Designing a minibinder against a TonB family protein

The target is a TonB family protein from an uncultured Bilophila species, possibly just one domain of it.

Target sequence: APTPDPDAGAAEAQRKEKALAAILEALNRHKKYPKQARRTGAEGTTHLLVTVSPAGKVGACALGKGSGHRLLDAGFLHRLRLRQGGNGLGEKLEGLDVVEGGKGFQILVPVRYSLKDAS

The starting binder is a helical miniprotein of 78 residues: SNEEEDKAFNSEEDKKTIKELIELILEYSKSLGEEVQEMVKKLVKKEFEISNRNFTKFFLAYIDDDYKEIRRIFRKYV

The predicted pose of the binder on its target:
């Protein structure tokens, strides 16, 4: 039978919420809304699957659930993967200190593309 | 290194992804001027001579309307 662990669960949730806030702030500063997507009115929310290391740093980042818009998803994925001498989206995220050290975890981070936010 | 970055785009999964990028460029090029469409067609015909990484750079420049970068890549490889 599973062993209840409510104190560990609450602390884990608190750490995940802190990490989520920090990752969202960095994503919103560095993501780019493709102009072709804006021109065609494409909106949506893609998701980034982020691994947070025991050191509290962002590690692996991968595309999670897509937005349903092929251009938005392809643009986000390839900007995430492309290394540009420190200027790539993935390079801006990897190594960020987002929470105090502790147990590592994964978190699914929404990446919103909205025309009202793009002005 | 640039060589490691280029190798990251050579897997079978990366080849499928590049095909998807070509399809997206062709779909969206119908809404652009004839000059850009011709540039895209030339790059697609030369894809085996351009690395997947540099084609990805072209794709990102294309979706961002970054004509300076588009011309830089085009002149380098076509």
């Amino acid at each position: 039978a599973p062993t209840p662990d409510p104190d560990a669960g609450a602390a884990e949730a608190q750490r995940k919420e802190k990490a989520l806030a920090a990752i969202l702030e960095a994503l919103n500063r560095h993501k780019k809304y493709p102009k072709q997507a804006r021109r065609t009115g494409a909106e949506g929310t893609t998701h980034l699957l982020v691994t947070v290391s025991p050191a509290g740093k962002v590690g692996a980042c991968a595309l999670g659930k897509g937005s349903g818009h092929r251009l938005l998803d392809a643009g986000f994925l390839h900007r995430l993967r492309l290394r540009q001498g420190g200027n790539g989206l993935g390079e801006k995220l990897e190594g960020l200190d987002v929470v105090e050290g502790g147990k590592g975890f994964q978190i699914l981070v929404p990446v919103r593309y909205s025309l009202k936010d793009a002005s | 290194s640039n060589e490691e970055e280029d190798k990251a785009f050579n897997s079978e999964e990366d080849k499928k992804t590049i095909k998807e990028l070509i399809e997206l460029i062709l779909e969206y090029s119908k809404s652009l001027g004839e000059e850009v469409q011709e540039m895209v067609k030339k790059l697609v015909k030369k894809e085996f001579e351009i690395s997947n990484r540099n084609f990805t750079k072209f794709f990102l420049a294309y979706i961002d309307d970054d004509y300076k970068e588009i011309r830089r890549i085009f002149r380098k490889y076509v």

The target site is rich in basic side chains. One stretch runs from K32 to T40 and includes P34, K35, Q36 and R39. Another runs from H69 to R83, where L71, A74, G75, H78 and L82 lie among R70, R79 and R83. The binder meets these stretches mainly with its second and fourth helices. All structures here are computed, and each mutation's effect is inferred from the modelled interface rather than measured. Each mutant is made from, and compared with, the current lead, initially the starting binder.

With T17A/D64E on the binder, predicted binding falls sharply. T17, in the second helix, only grazes target H78, whereas D64, in the fourth, forms salt bridges with target K32 and R79. The mutant has no reliable pose. Glutamate keeps the charge but may carry it too far out, although T17A could also contribute.

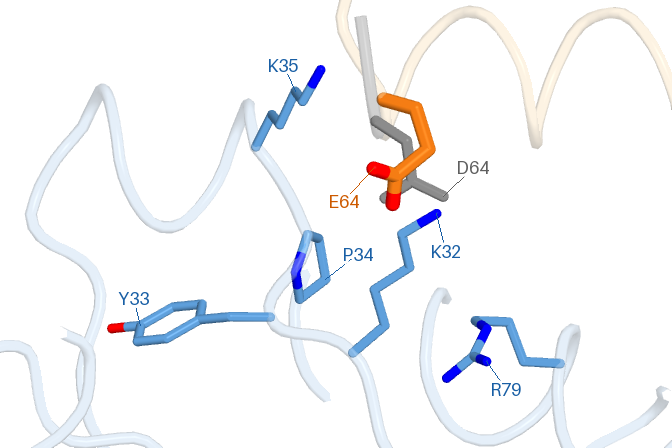
D64E near target K32, K35 and R79, with the old side chain in gray, the new one in orange and target residues in blue. The close-ups each come from a single predicted structure, whose polar contacts are dashed; the text counts only contacts that most of the models share.

The E23S/V44I change increases the binder's predicted affinity. In the second helix, E23 gives up its salt bridge with target R70, which serine hardly reaches. Position 44, in the third helix, makes no lasting target contact with either side chain. The bridge is evidently dispensable, but the contacts do not explain the gain. This mutant becomes the current lead.

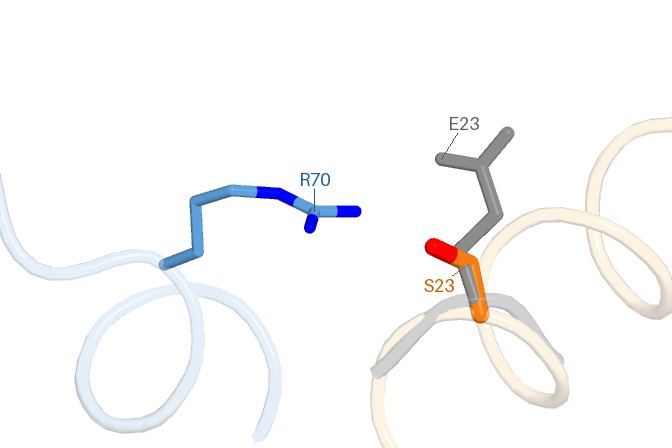
E23S beside target R70.

L24H/R53K is expected to make the binder bind much worse. In the lead, L24 of the second helix rests against target R70 and L71, while R53 of the fourth lies on target L82 and hydrogen-bonds to the R83 backbone. The model cannot place the mutant with confidence. Lysine preserves a long, positive side chain, so the polar histidine on a greasy patch is the likelier culprit.

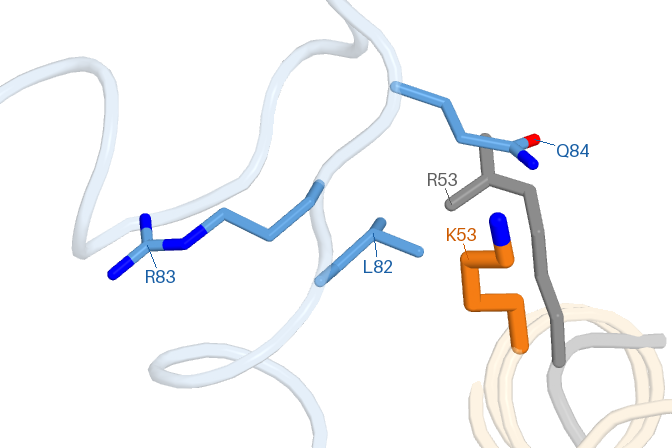
R53K with target L82, R83 and Q84.

According to the model, L24I/D64L probably impairs recognition severely. No dependable pose emerges. Isoleucine changes the shape presented to target R70 and L71, and leucine removes the negative charge that pairs with target K32 and R79. Either could be costly.

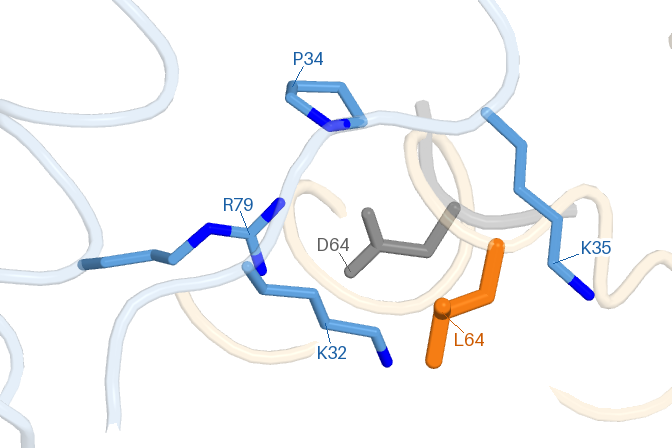
D64L laid onto the earlier design's pose, near target K32, K35 and R79.

Predicted binding strength for E20L/F59D seems far lower than for the current lead. E20, in the second helix, only brushes target R70, but F59, in the fourth, covers target L71 and A74. The mutant's placement is uncertain. Replacing an aromatic ring with a charge against nonpolar residues is a plausible cause, though it is not tested alone.

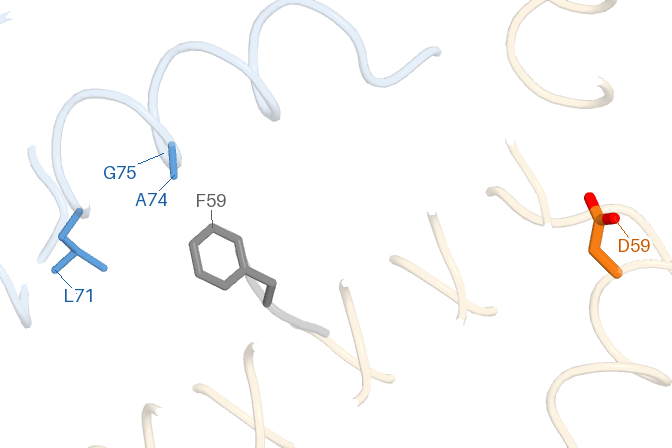
F59D laid onto the earlier design's pose, facing target L71, A74 and G75.

If L32V is introduced, binding is predicted to improve. This loop position makes only glancing contact with target Q36 and R39, before and after. Elsewhere, binder S31 gains side-chain and backbone hydrogen bonds to target R39, and binder Y62 gains a backbone hydrogen bond to target Q36, while binder D65 loses its bond to Q36. The smaller side chain may let the loop settle more favorably. L32V joins the current lead.

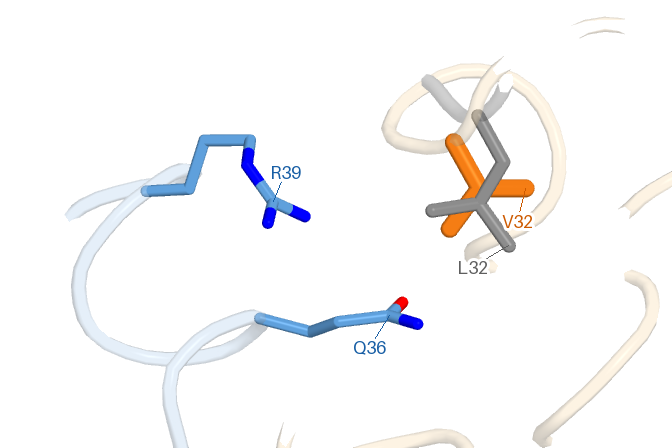
L32V near target Q36 and R39.

L21V/R53E sends predicted binding steeply down. In the second helix, V21 sits against target H78 more fully than L21 does in the lead. E53, however, abandons target L82 and the R83 backbone for Q84. A carboxylate cannot donate a hydrogen bond as arginine does, which may outweigh the added packing.

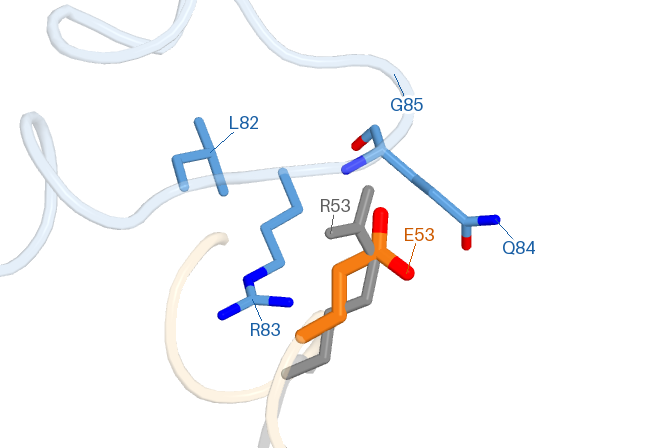
R53E with target L82, R83, Q84 and G85.

The Y28V change greatly decreases predicted affinity. From the second helix, tyrosine spans target Q36, T40 and L71, whereas valine reaches only Q36. Binder Y62 also loses its hold on target Q36. Since this mutation stands alone, it suggests that a large side chain is needed to bridge the two stretches of the site.

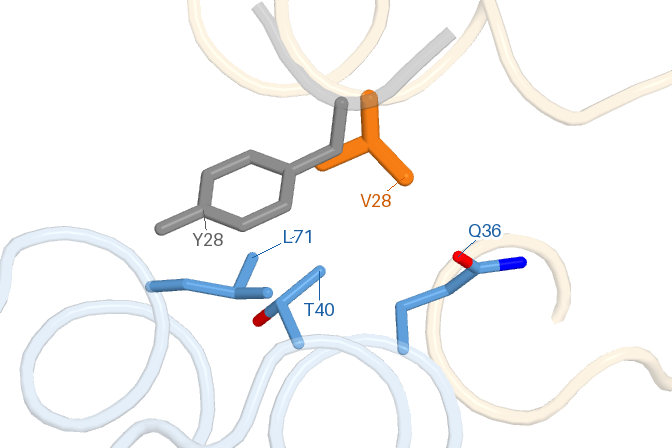
Y28V beside target Q36, T40 and L71.

R53K alone is expected to make little difference to binding, and the current lead is retained. Like arginine, lysine lays its hydrocarbon stem on target L82 and donates a hydrogen bond to the R83 backbone. Binder S31 loses its side-chain bond to target R39 at no apparent cost. This tolerance points to L24H as the problem in the earlier L24H/R53K pair.

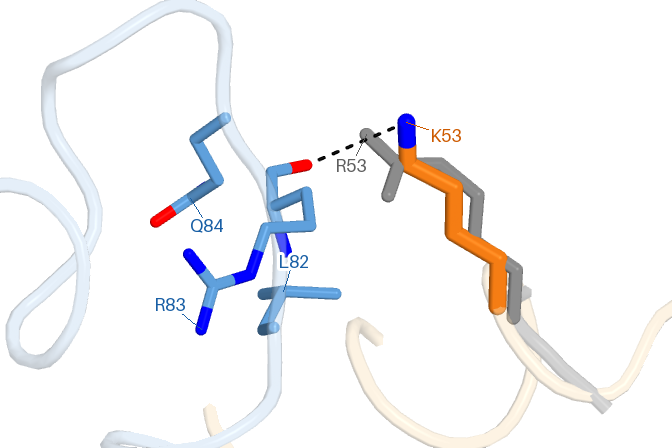
R53K near target L82, R83 and Q84.

In the model, L21I/R53N probably does serious harm to recognition, and no trustworthy pose results. L21 has little contact with target H78 to lose. Asparagine at 53 is neutral and may be too short to cover target L82 while reaching the R83 backbone, although the pair leaves the blame unsettled.

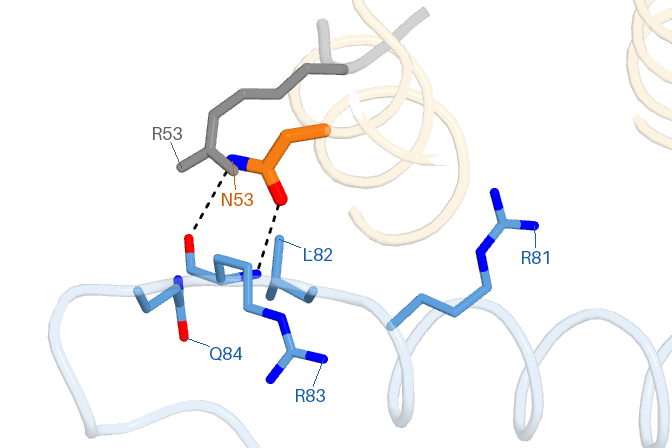
R53N with target R81, L82, R83 and Q84.

The L60Y mutant's computed binding appears far weaker than the current lead's. L60, in the fourth helix, nestles against target G75, H78 and R79. Glycine has no side chain and so leaves a hollow that suits leucine. Tyrosine yields no credible pose, presumably because its long, rigid ring does not fit there.

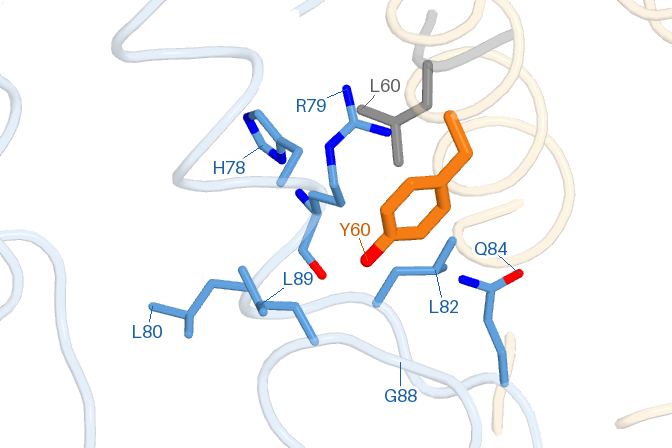
L60Y laid onto the earlier design's pose, near target H78, R79 and L82.

If F48K/F55M is introduced, binding is expected to strengthen. Neither position 48, in the third helix, nor 55, in the fourth, touches the target consistently before or after, and the S31 side-chain bond to target R39 disappears. The contacts offer no explanation, though replacing these aromatic rings might alter the binder's own packing or surface. Both mutations enter the current lead.

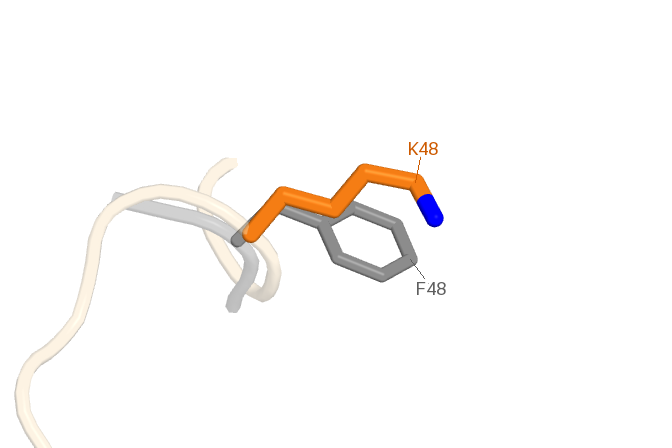
F48K, with no target residue close enough to be drawn.

For V32T/L60N, predicted binding drops heavily, and the binder cannot be placed reliably. Threonine resembles valine in shape, at a position that only skims target Q36 and R39. Asparagine puts a polar amide where leucine meets target G75, H78 and R79, and seems the more disruptive of the two.

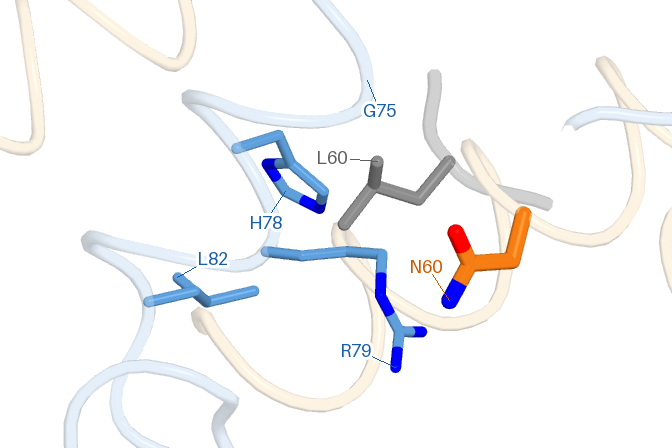
L60N facing target G75, H78, R79 and L82.

The L24D/Y62T change markedly lowers predicted affinity. D24 trades packing on target R70 for a salt bridge with it, but binder E27 loses its own bridge to R70. T62, in the fourth helix, keeps the backbone hydrogen bond to target Q36 but lacks tyrosine's packing there. Binder F59 also slips off target L71. The new ion pair apparently just displaces an existing one while packing suffers.

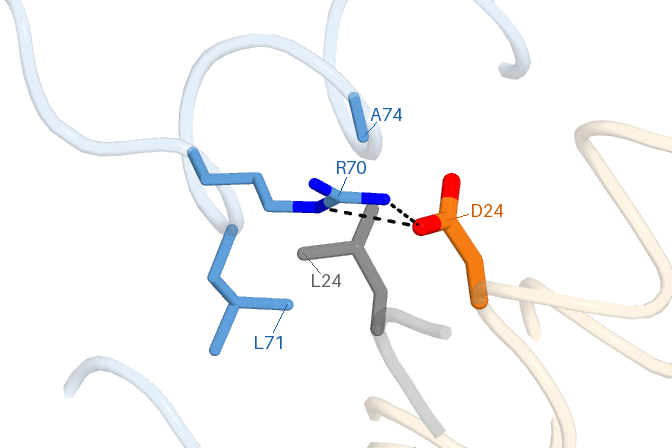
L24D with target R70, L71 and A74.

F59W/L60I is predicted to make the binder bind worse. W59 hydrogen-bonds to the backbone of target A74 and leans on A74 and H78, but leaves L71. I60 keeps target R79 and gains L82, while losing G75 and H78. Both remain hydrophobic, which may be why the loss is less severe than in the other mutants at these positions, yet the original shapes seem to fit better.

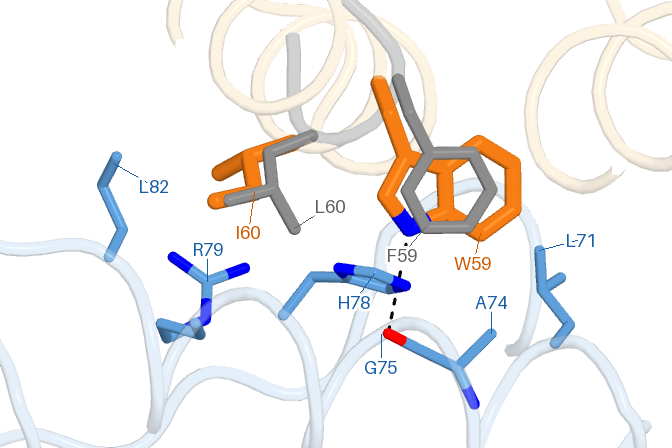
F59W and L60I near target L71, A74, G75, H78, R79 and L82.

The model suggests that R53W/L60T strongly impairs recognition. W53 still lies on target L82 but loses the hydrogen bond to the R83 backbone. The smaller T60 contacts target H78 and L82, leaving G75 and R79. New polar contacts elsewhere, including salt bridges from binder D14 to target R81 and binder E20 to target R70, evidently fail to compensate.

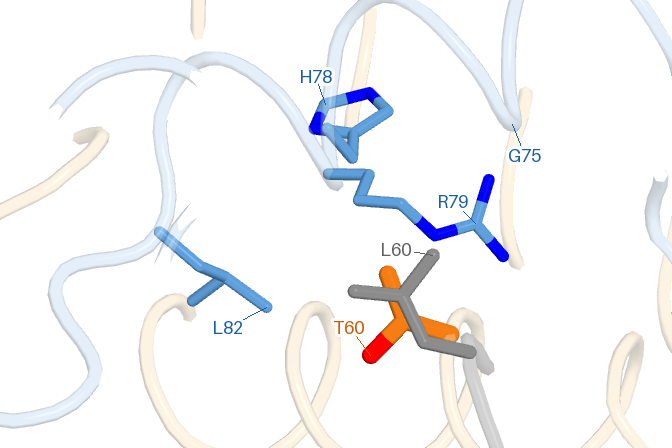
L60T with target G75, H78, R79 and L82.

Modelled binding for Y62H/D64E seems much weaker than for the current lead, with no convincing pose. Histidine shrinks the ring that rests on target Q36, and glutamate lengthens the acid serving target K32 and R79. D64E has now fared badly with two different partners, which hints that length matters as well as charge.

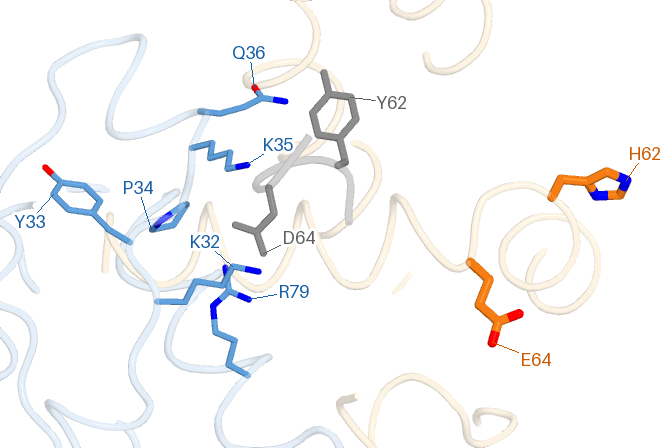
D64E and Y62H laid onto the earlier design's pose, near target K32, K35, Q36 and R79.

If L24I/D64L is introduced again, now into the updated lead, binding is predicted to weaken greatly. This time a pose is available. I24 extends its packing from target R70 to L71 and A74, though binder F59 loses L71. L64 forfeits the salt bridges with target K32 and R79 and only grazes K35 and R79. The missing charge is the more likely cause, but it is not isolated.

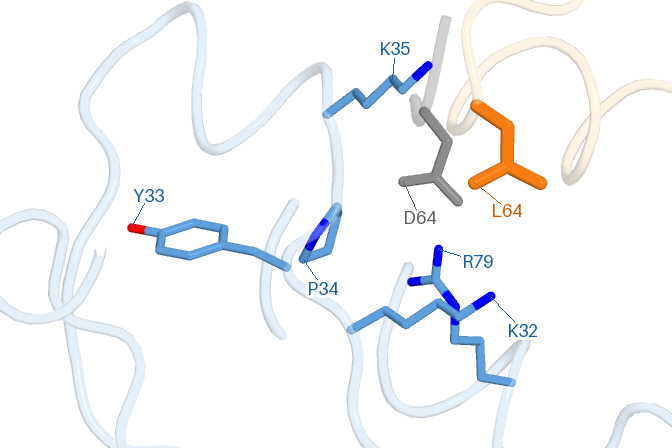
D64L near target K32, P34, K35 and R79.

The best design overall carries E23S/L32V/V44I/F48K/F55M. It is predicted to bind far better than the starting binder, with a confidently modelled interface.

Final sequence: SNEEEDKAFNSEEDKKTIKELISLILEYSKSVGEEVQEMVKKLIKKEKEISNRNMTKFFLAYIDDDYKEIRRIFRKYV

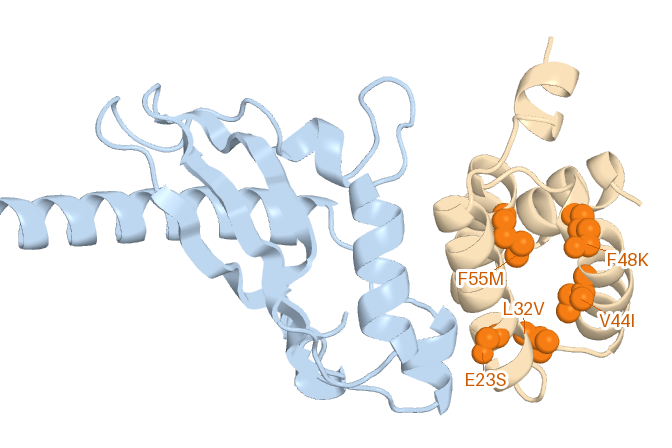
The final complex, with the target in pale blue, the binder in pale orange and side chains that differ from the start as orange spheres.

Against this target, the predictions favor a closely fitted hydrophobic center bordered by well-placed charges. On the binder, that means a large ring at Y28 to reach target T40 and L71, phenylalanine at 59 over target L71 and A74, and leucine at 60 against target G75, H78 and R79. A nonpolar L24 and an aromatic Y62 also appear useful, against target R70 and Q36 respectively. Position 53 suits a long hydrogen-bond donor, arginine or lysine, and position 64 suits aspartate between target K32 and R79. Of these preferences, only those at 28, 53 and 60 have support from single mutations.

Other contacts persist without being tested by mutation: binder E27 and D65 pair with target R70 and R39, and the backbone of binder I63 hydrogen-bonds with that of target K35 and Q36. The predictions argue against shrinking Y28, making L60 bulkier or polar, putting charge into the hydrophobic center, or altering D64. They do not simply reward extra salt bridges with this basic site, and the gains all come from positions at the rim of the interface or away from it.